# Designing a minibinder for Wiskott-Aldrich syndrome protein-like

The target is an animal Wiskott-Aldrich syndrome protein-like sequence, possibly a single domain of the protein.

Target: MARESQKVPEVNRPSNLLSDDENSLLFNLIGKRCATLSTTVVQVFKSGGGGQIRWQKLCVGVICFIKDNQKKSYYIRVFDLTVNNMIWEQEIYNQFKYYTPRQYFHSFEADNYVAGLNFADPQEANHFRQKIDEKLKAKEQRKTG

Starting binder, 63 residues: EEEEEERKEEAKKLFEKMLKKLKKRGIDYEELVKYFDKYGILIFADASEEEFKKFKEFVEKLQ

Co-folded model of the target and the binder:
């Protein structure tokens, strides 16, 4: 039985919503020590603290599920290509849970609020979920193993 | 209710149609996110019939 610990070099996953040039700009922006495992366009919302359910828009940009080889952690980062900068970030912490109440809308707990992701493309939304679930599942298996 | 969820699904399909039209025109990332920023909320929030109608008309007028 082949062991799953053997890994190939990570390759940045482009978004079909971006041109080749735009994907290349993104890959430079995310940094040489990082790889994006899933990339797409989203709006990011927050729910109000204290139990409010109304969604407030935080930003719109290119969301990336990032393996950061320098920090040795996984992140969800959003980049704005019009200003060539990261505009939002969340580390995948130990008890991170990723919720998918709708195909196009996912959520998770950020620092002091619930973050909501409204995806532009359903296939890329599903790919984003799949990649996060893979890492959360691998983490769960290590705990029980 | 059920009708609310069906409208959100219709809004998402219209958004996908908008994306196809914009890409066919050769629109770049900056314009894509401008329209997504403007209309994306209709996909998951309660939208009035007027807001949805305006969005539908916009998508249909896109060349």
């Amino acid at each position: 039985m082949a062991r799953e610990s053997q890994k190939v070099p990570e390759v940045n996953r482009p978004s079909n919503l971006l041109s080749d040039d735009e994907n290349s700009l993104l890959f430079n922006l995310i940094g040489k020590r990082c790889a994006t495992l899933s990339t797409t366009v989203v709006q990011v919302f927050k729910s109000g603290g204290g139990g409010q359910i109304r969604w407030q828009k935080l930003c719109v940009g290119v969301i990336c599920f990032i393996k950061d080889n320098q920090k040795k952690s996984y992140y969800i980062r959003v980049f704005d290509l019009t200003v060539n900068n990261m505009i939002w970030e969340q580390e995948i912490y130990n008890q991170f849970k990723y919720y998918t109440p709708r195909q196009y809308f996912h959520s998770f707990e950020a620092d002091n609020y619930v973050a909501g992701l409204n995806f532009a493309d359903p296939q890329e939304a599903n790919h984003f979920r799949q990649k996060i679930d893979e890492k959360l599942k691998a983490k769960e298996q290590r705990k029980t193993g | 209710e059920e009708e609310e969820e069906e409208r959100k699904e219709e809004a998402k399909k219209l958004f996908e149609k908008m994306l196809k039209k914009l890409k066919k025109r050769g629109i770049d990332y900056e314009e894509l996110v401008k329209y997504f920023d403007k209309y994306g909320i209709l996909i998951f929030a309660d939208a009035s019939e007027e807001e949805f109608k305006k969005f539908k008309e916009f998508v249909e007028k896109l060349q």

The site spans target strands carrying Val41, Gln43, Phe45 and Val60, and loops carrying Leu81, Tyr104 and Ala120. Two binder helices face it, and every replacement is made in the binder. All structures and outcomes here are computed, not measured, and may be mistaken.

## Trial 1: isoleucine 43 to leucine, phenylalanine 44 to methionine

Is predicted binding worse or better with these second-helix replacements?

Result: Neither; about unchanged. Position 43 leaves target Tyr104, and position 44 leaves target Phe45, Trp55, Phe105 and Asn118. New packing, including binder Ile41 against target Tyr104, may compensate. The starting design stays.

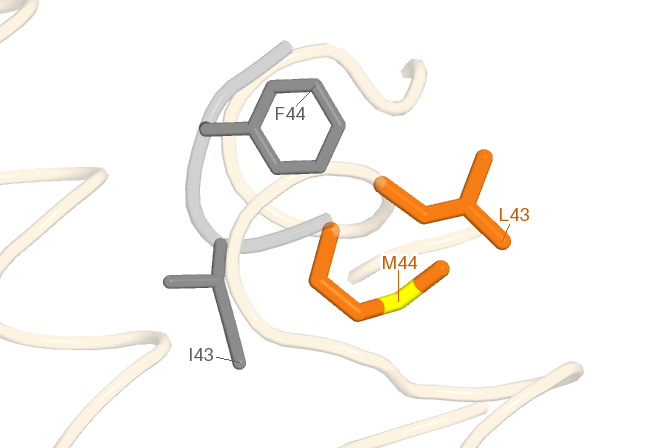
Leu43 and Met44, with the old binder overlaid on the new pose, old side chains gray, new ones orange and no target residue (otherwise blue) near enough to draw. Throughout, dashed lines are the polar contacts of just the one model drawn; the text counts only contacts that most of the models share.

## Trial 2: glutamate 16 to tyrosine, phenylalanine 36 to tyrosine

In the model, do these tyrosines help or hurt?

Result: They hurt. First-helix Glu16 hydrogen-bonds to target Tyr104, while Phe36 covers target Val41, Val42, Val60 and their neighbors. A hydroxyl may suit that greasy surface poorly, but the variant has no reliable pose to check.

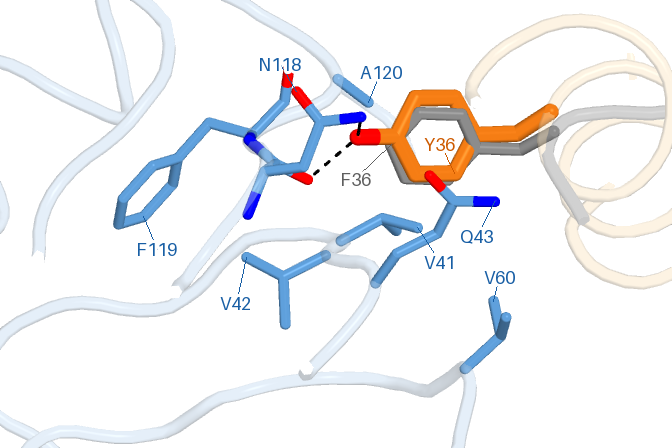
Phenylalanine 36 to tyrosine, with target Val41, Gln43 and Val60.

## Trial 3: lysine 8 to tyrosine, tyrosine 29 to phenylalanine

Does this variant retain less predicted affinity than the best design so far?

Result: Yes, less. First-helix Tyr8 packs against target Arg102, removing a close pairing of positive charges. Second-helix Phe29 keeps the tyrosine's contacts, including target Leu18, Val62 and Leu81. The contacts do not explain the decline.

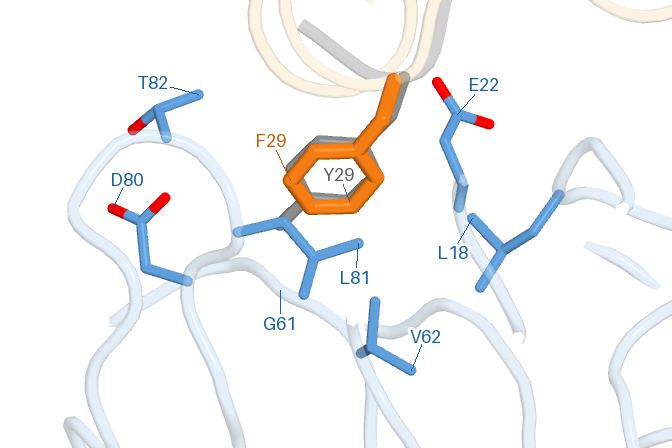
Tyrosine 29 to phenylalanine, with target Leu18, Val62 and Leu81.

## Trial 4: glutamate 5 to arginine

Does this first-helix charge reversal push predicted affinity up or down?

Result: Neither direction, it seems. The salt bridge to target Arg102 disappears, and Arg5 finds no lasting partner. That bridge appears dispensable, though the replacement is not kept.

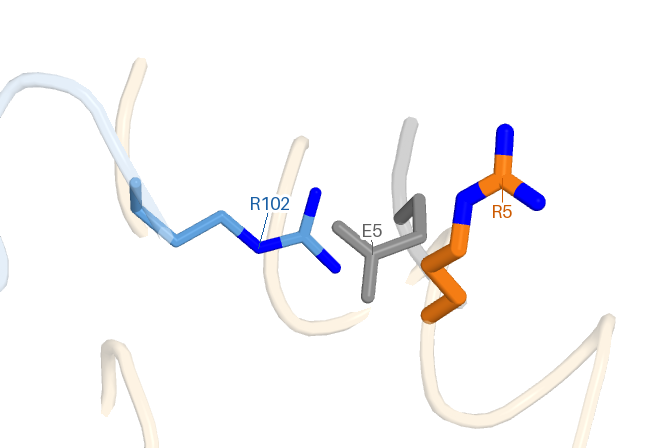
Glutamate 5 to arginine, with target Arg102.

## Trial 5: lysine 8 to glutamine, phenylalanine 36 to threonine

Would this variant be a stronger or weaker candidate?

Result: Weaker, by prediction. Gln8 hydrogen-bonds to target Arg102, but Thr36 reaches only target Val60, a remnant of the ring's broad footprint. Lost nonpolar coverage plausibly outweighs the new bond.

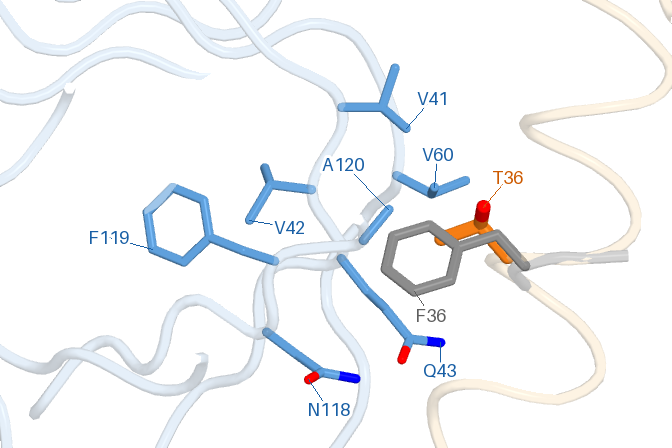
Phenylalanine 36 to threonine, with target Val41, Val42 and Val60.

## Trial 6: leucine 19 to glutamate, isoleucine 43 to alanine

Is this pair estimated to strengthen, weaken or preserve binding?

Result: Weaken, by this estimate. First-helix Leu19 rests on target Ala120, and Ile43 on target Tyr104. Charging one and shortening the other could cost nonpolar packing, but no dependable pose emerges.

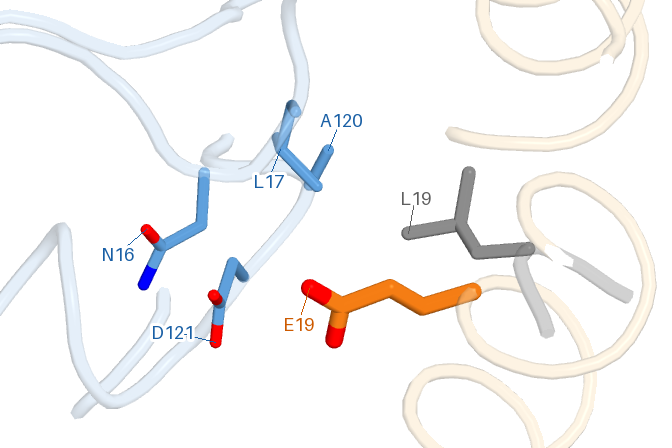
Leucine 19 to glutamate, with target Leu17, Ala120 and Asp121.

## Trial 7: glutamate 16 to glutamine, phenylalanine 44 to leucine

Is modelled binding worse or better with these replacements?

Result: Neither; about the same. Gln16 trades target Tyr104 and Pro122 for a hydrogen bond to the target's Ala120 backbone. Leu44 loses the aromatic patch, perhaps offset by binder Leu32 meeting target Leu17 and binder Ile41 meeting target Tyr104. Neither replacement is kept.

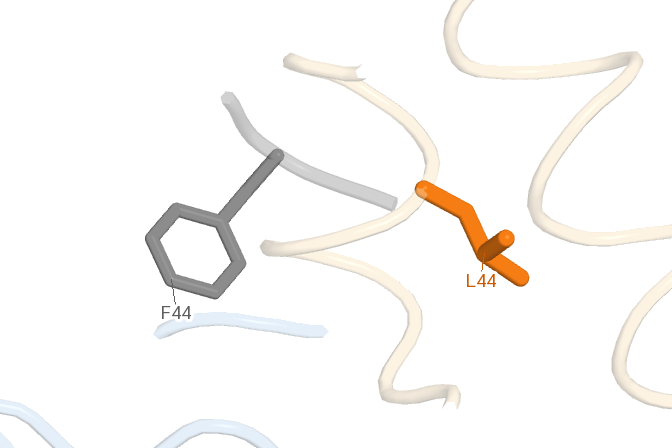
Phenylalanine 44 to leucine, with the old binder overlaid on the new pose and no target residue near enough to draw.

## Trial 8: glutamate 30 to alanine

Is this second-helix trim predicted to help or hurt?

Result: Neither. Glu30 packs against target Thr82, which alanine only grazes, while binder Leu32 gains target Leu17. The long acidic side chain seems optional. The starting design remains the best so far.

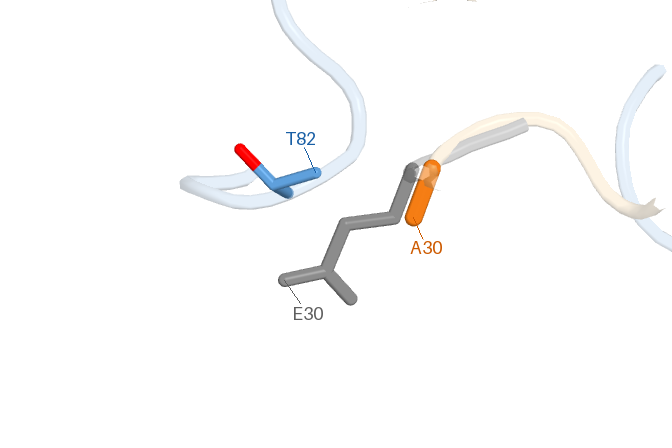
Glutamate 30 to alanine, with target Thr82.

## Trial 9: lysine 12 to arginine, aspartate 28 to serine

Does this variant retain less computed affinity than the best design so far?

Result: No, it holds more. First-helix Arg12 keeps lysine's packing on target Tyr104 and hydrogen bonds to the target backbone at Phe119 and Ala120, and adds target Pro122. Loop position 28 only brushes target Glu22 either way, though serine removes a nearby negative charge. Either change could contribute, and both carry forward.

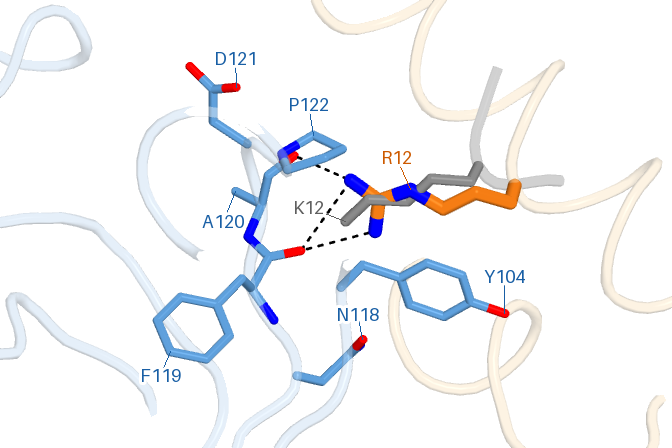
Lysine 12 to arginine, with target Tyr104, Phe119, Ala120 and Pro122.

## Trial 10: arginine 12 to valine, tyrosine 29 to histidine

Do these replacements push modelled affinity up or down?

Result: Far down, with no trustworthy pose. Valine cannot make arginine's side-chain hydrogen bonds. Histidine is smaller than Tyr29, which here packs broadly and hydrogen-bonds to target Asp80. Both contact points may suffer.

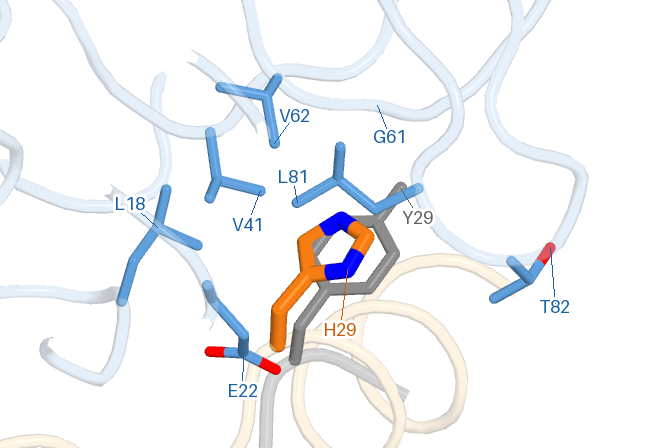
Tyrosine 29 to histidine, with target Leu18, Val62 and Leu81.

## Trial 11: phenylalanine 36 to leucine, isoleucine 43 to lysine

Would this pair make a stronger or weaker candidate?

Result: Stronger, the prediction suggests. Leu36 covers target Val41, Val42, Gln43 and Val60, giving up target Asn118 through Ala120. Lys43 hydrogen-bonds to target Tyr104, Asn118 and the Phe119 backbone, while binder Arg12 loses its bonds to the target backbone. Leucine may make room for lysine, but their effects are not separated. Both carry forward.

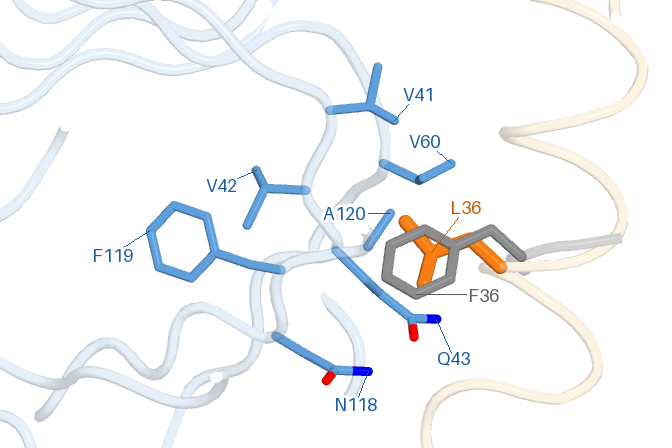
Phenylalanine 36 to leucine, with target Val41, Val42, Gln43 and Val60.

## Trial 12: glycine 40 to glutamine, phenylalanine 44 to tryptophan

Do these larger side chains strengthen, weaken or preserve binding?

Result: Weaken it greatly, by this estimate. Second-helix Gly40 hydrogen-bonds through its backbone to target Asn118, whereas Gln40 only skims target Gln43 and Lys57. Trp44 leaves the aromatic patch and the binder shifts, suggesting too much bulk for the space.

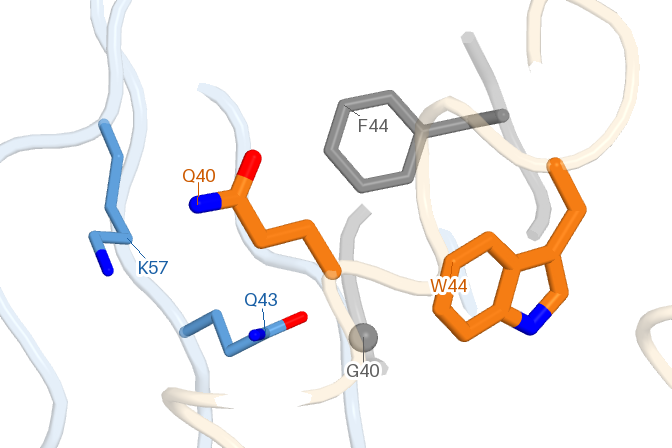
Glycine 40 to glutamine and phenylalanine 44 to tryptophan, with the old binder overlaid on the new pose beside target Gln43 and Lys57.

## Trial 13: glutamate 30 to lysine, phenylalanine 44 to valine

Is predicted binding worse or better with this pair?

Result: Far worse. Lys30 packs against target Thr82, but Val44 makes no stable contact, and binder Tyr29 and Asp37 lose hydrogen bonds to the target. Lost contact at 44 is tolerated in earlier trials, so it may not be the whole explanation.

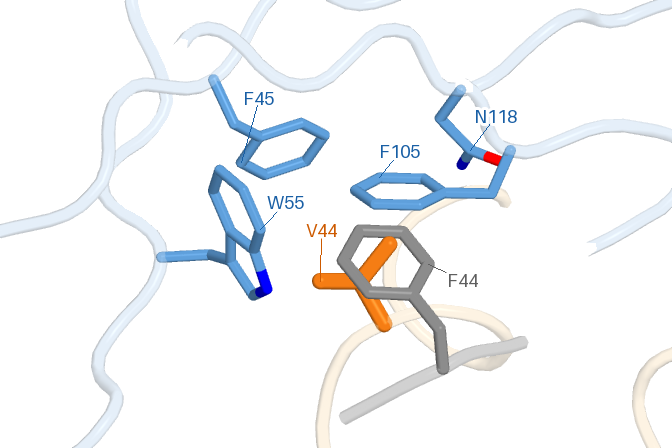
Phenylalanine 44 to valine, with target Phe45, Trp55 and Phe105.

## Trial 14: phenylalanine 15 to leucine, tyrosine 29 to valine

Does removing these rings help or hurt in the model?

Result: It hurts badly. First-helix position 15 lets go of target Ala120. Val29 keeps target Leu18 and Glu22 but loses the deeper packing and the hydrogen bonds to target Asp80 and Leu81. Both replacements probably fall short in reach.

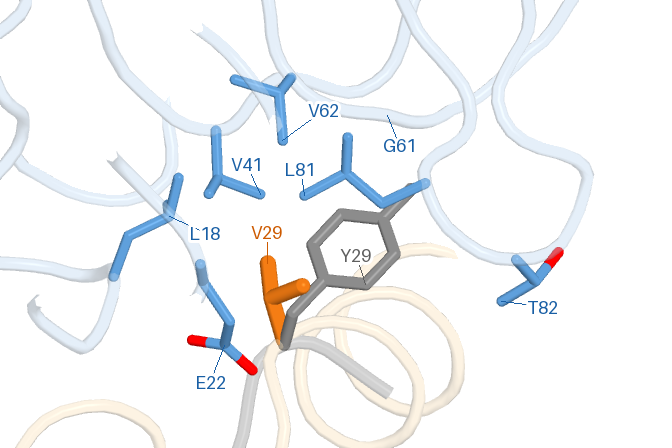
Tyrosine 29 to valine, with target Leu18, Glu22, Val62 and Leu81.

## Trial 15: valine 33 to threonine

Does this variant retain less predicted affinity than the best design so far?

Result: No, it holds more, and carries forward. Second-helix Thr33, similar in shape but more polar, still packs against target Val60. Binder Asp37 gains that valine as binder Leu36 loses it. These contacts leave the gain unexplained.

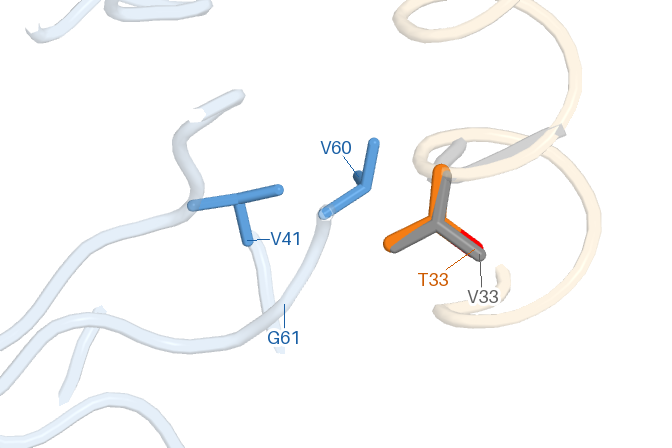
Valine 33 to threonine, with target Val41, Val60 and Gly61.

## Trial 16: lysine 43 to methionine, phenylalanine 44 to valine

Does this pair push computed affinity up or down?

Result: Up, and both are kept. Met43 gives up lysine's hydrogen bonds and only grazes the target, while binder Arg12 regains the target backbone at Phe119 and Ala120. The two positive side chains may have been competing. Unlike in trial 13, Val44 packs against target Phe45, Trp55, Phe105 and Asn118, so its fit seems to depend on context.

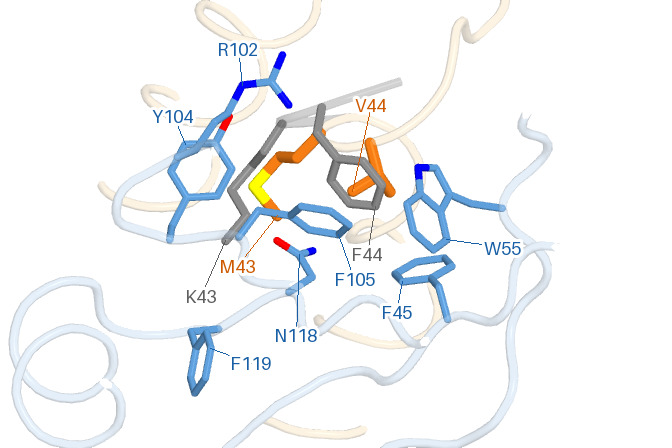
Lysine 43 to methionine and phenylalanine 44 to valine, with target Phe45, Trp55, Tyr104 and Phe105.

## The overall best design

Trial 16 gives the overall best, predicted to bind far better than the start, with a confidently modelled interface. It carries Arg12, Ser28, Thr33, Leu36, Met43 and Val44.

Final binder: EEEEEERKEEARKLFEKMLKKLKKRGISYEELTKYLDKYGILMVADASEEEFKKFKEFVEKLQ

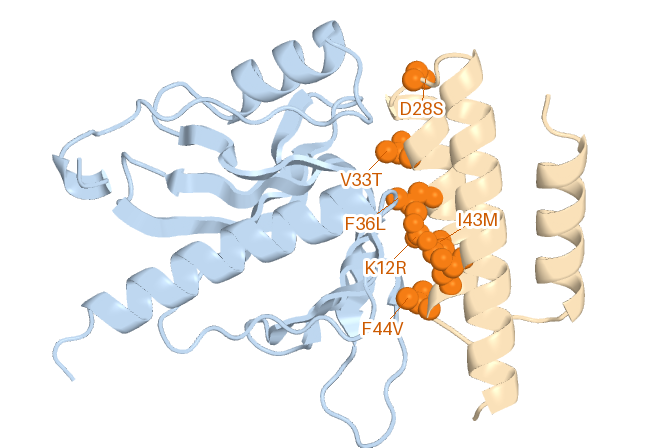
The final complex, with the target pale blue, the binder pale orange and side chains that differ from the start as orange spheres.

## What this target wants

The predictions favor binder tyrosine 29, packed among target Leu18, Val62 and Leu81 and hydrogen-bonded to target Asp80. They favor arginine at binder position 12 for the target backbone at Phe119 and Ala120, with binder Phe15 nearby. Along the binder's second helix, they favor threonine 33, leucine 36 over the target valines, glycine 40, and methionine 43 paired with valine 44 at the target's aromatic patch. The glutamates at binder positions 5 and 30 appear dispensable.

The predictions discourage replacing binder Tyr29, placing tyrosine or threonine at 36, and enlarging 40 and 44 together. Most of these lessons come from paired replacements, so they hold more firmly for combinations than for single residues.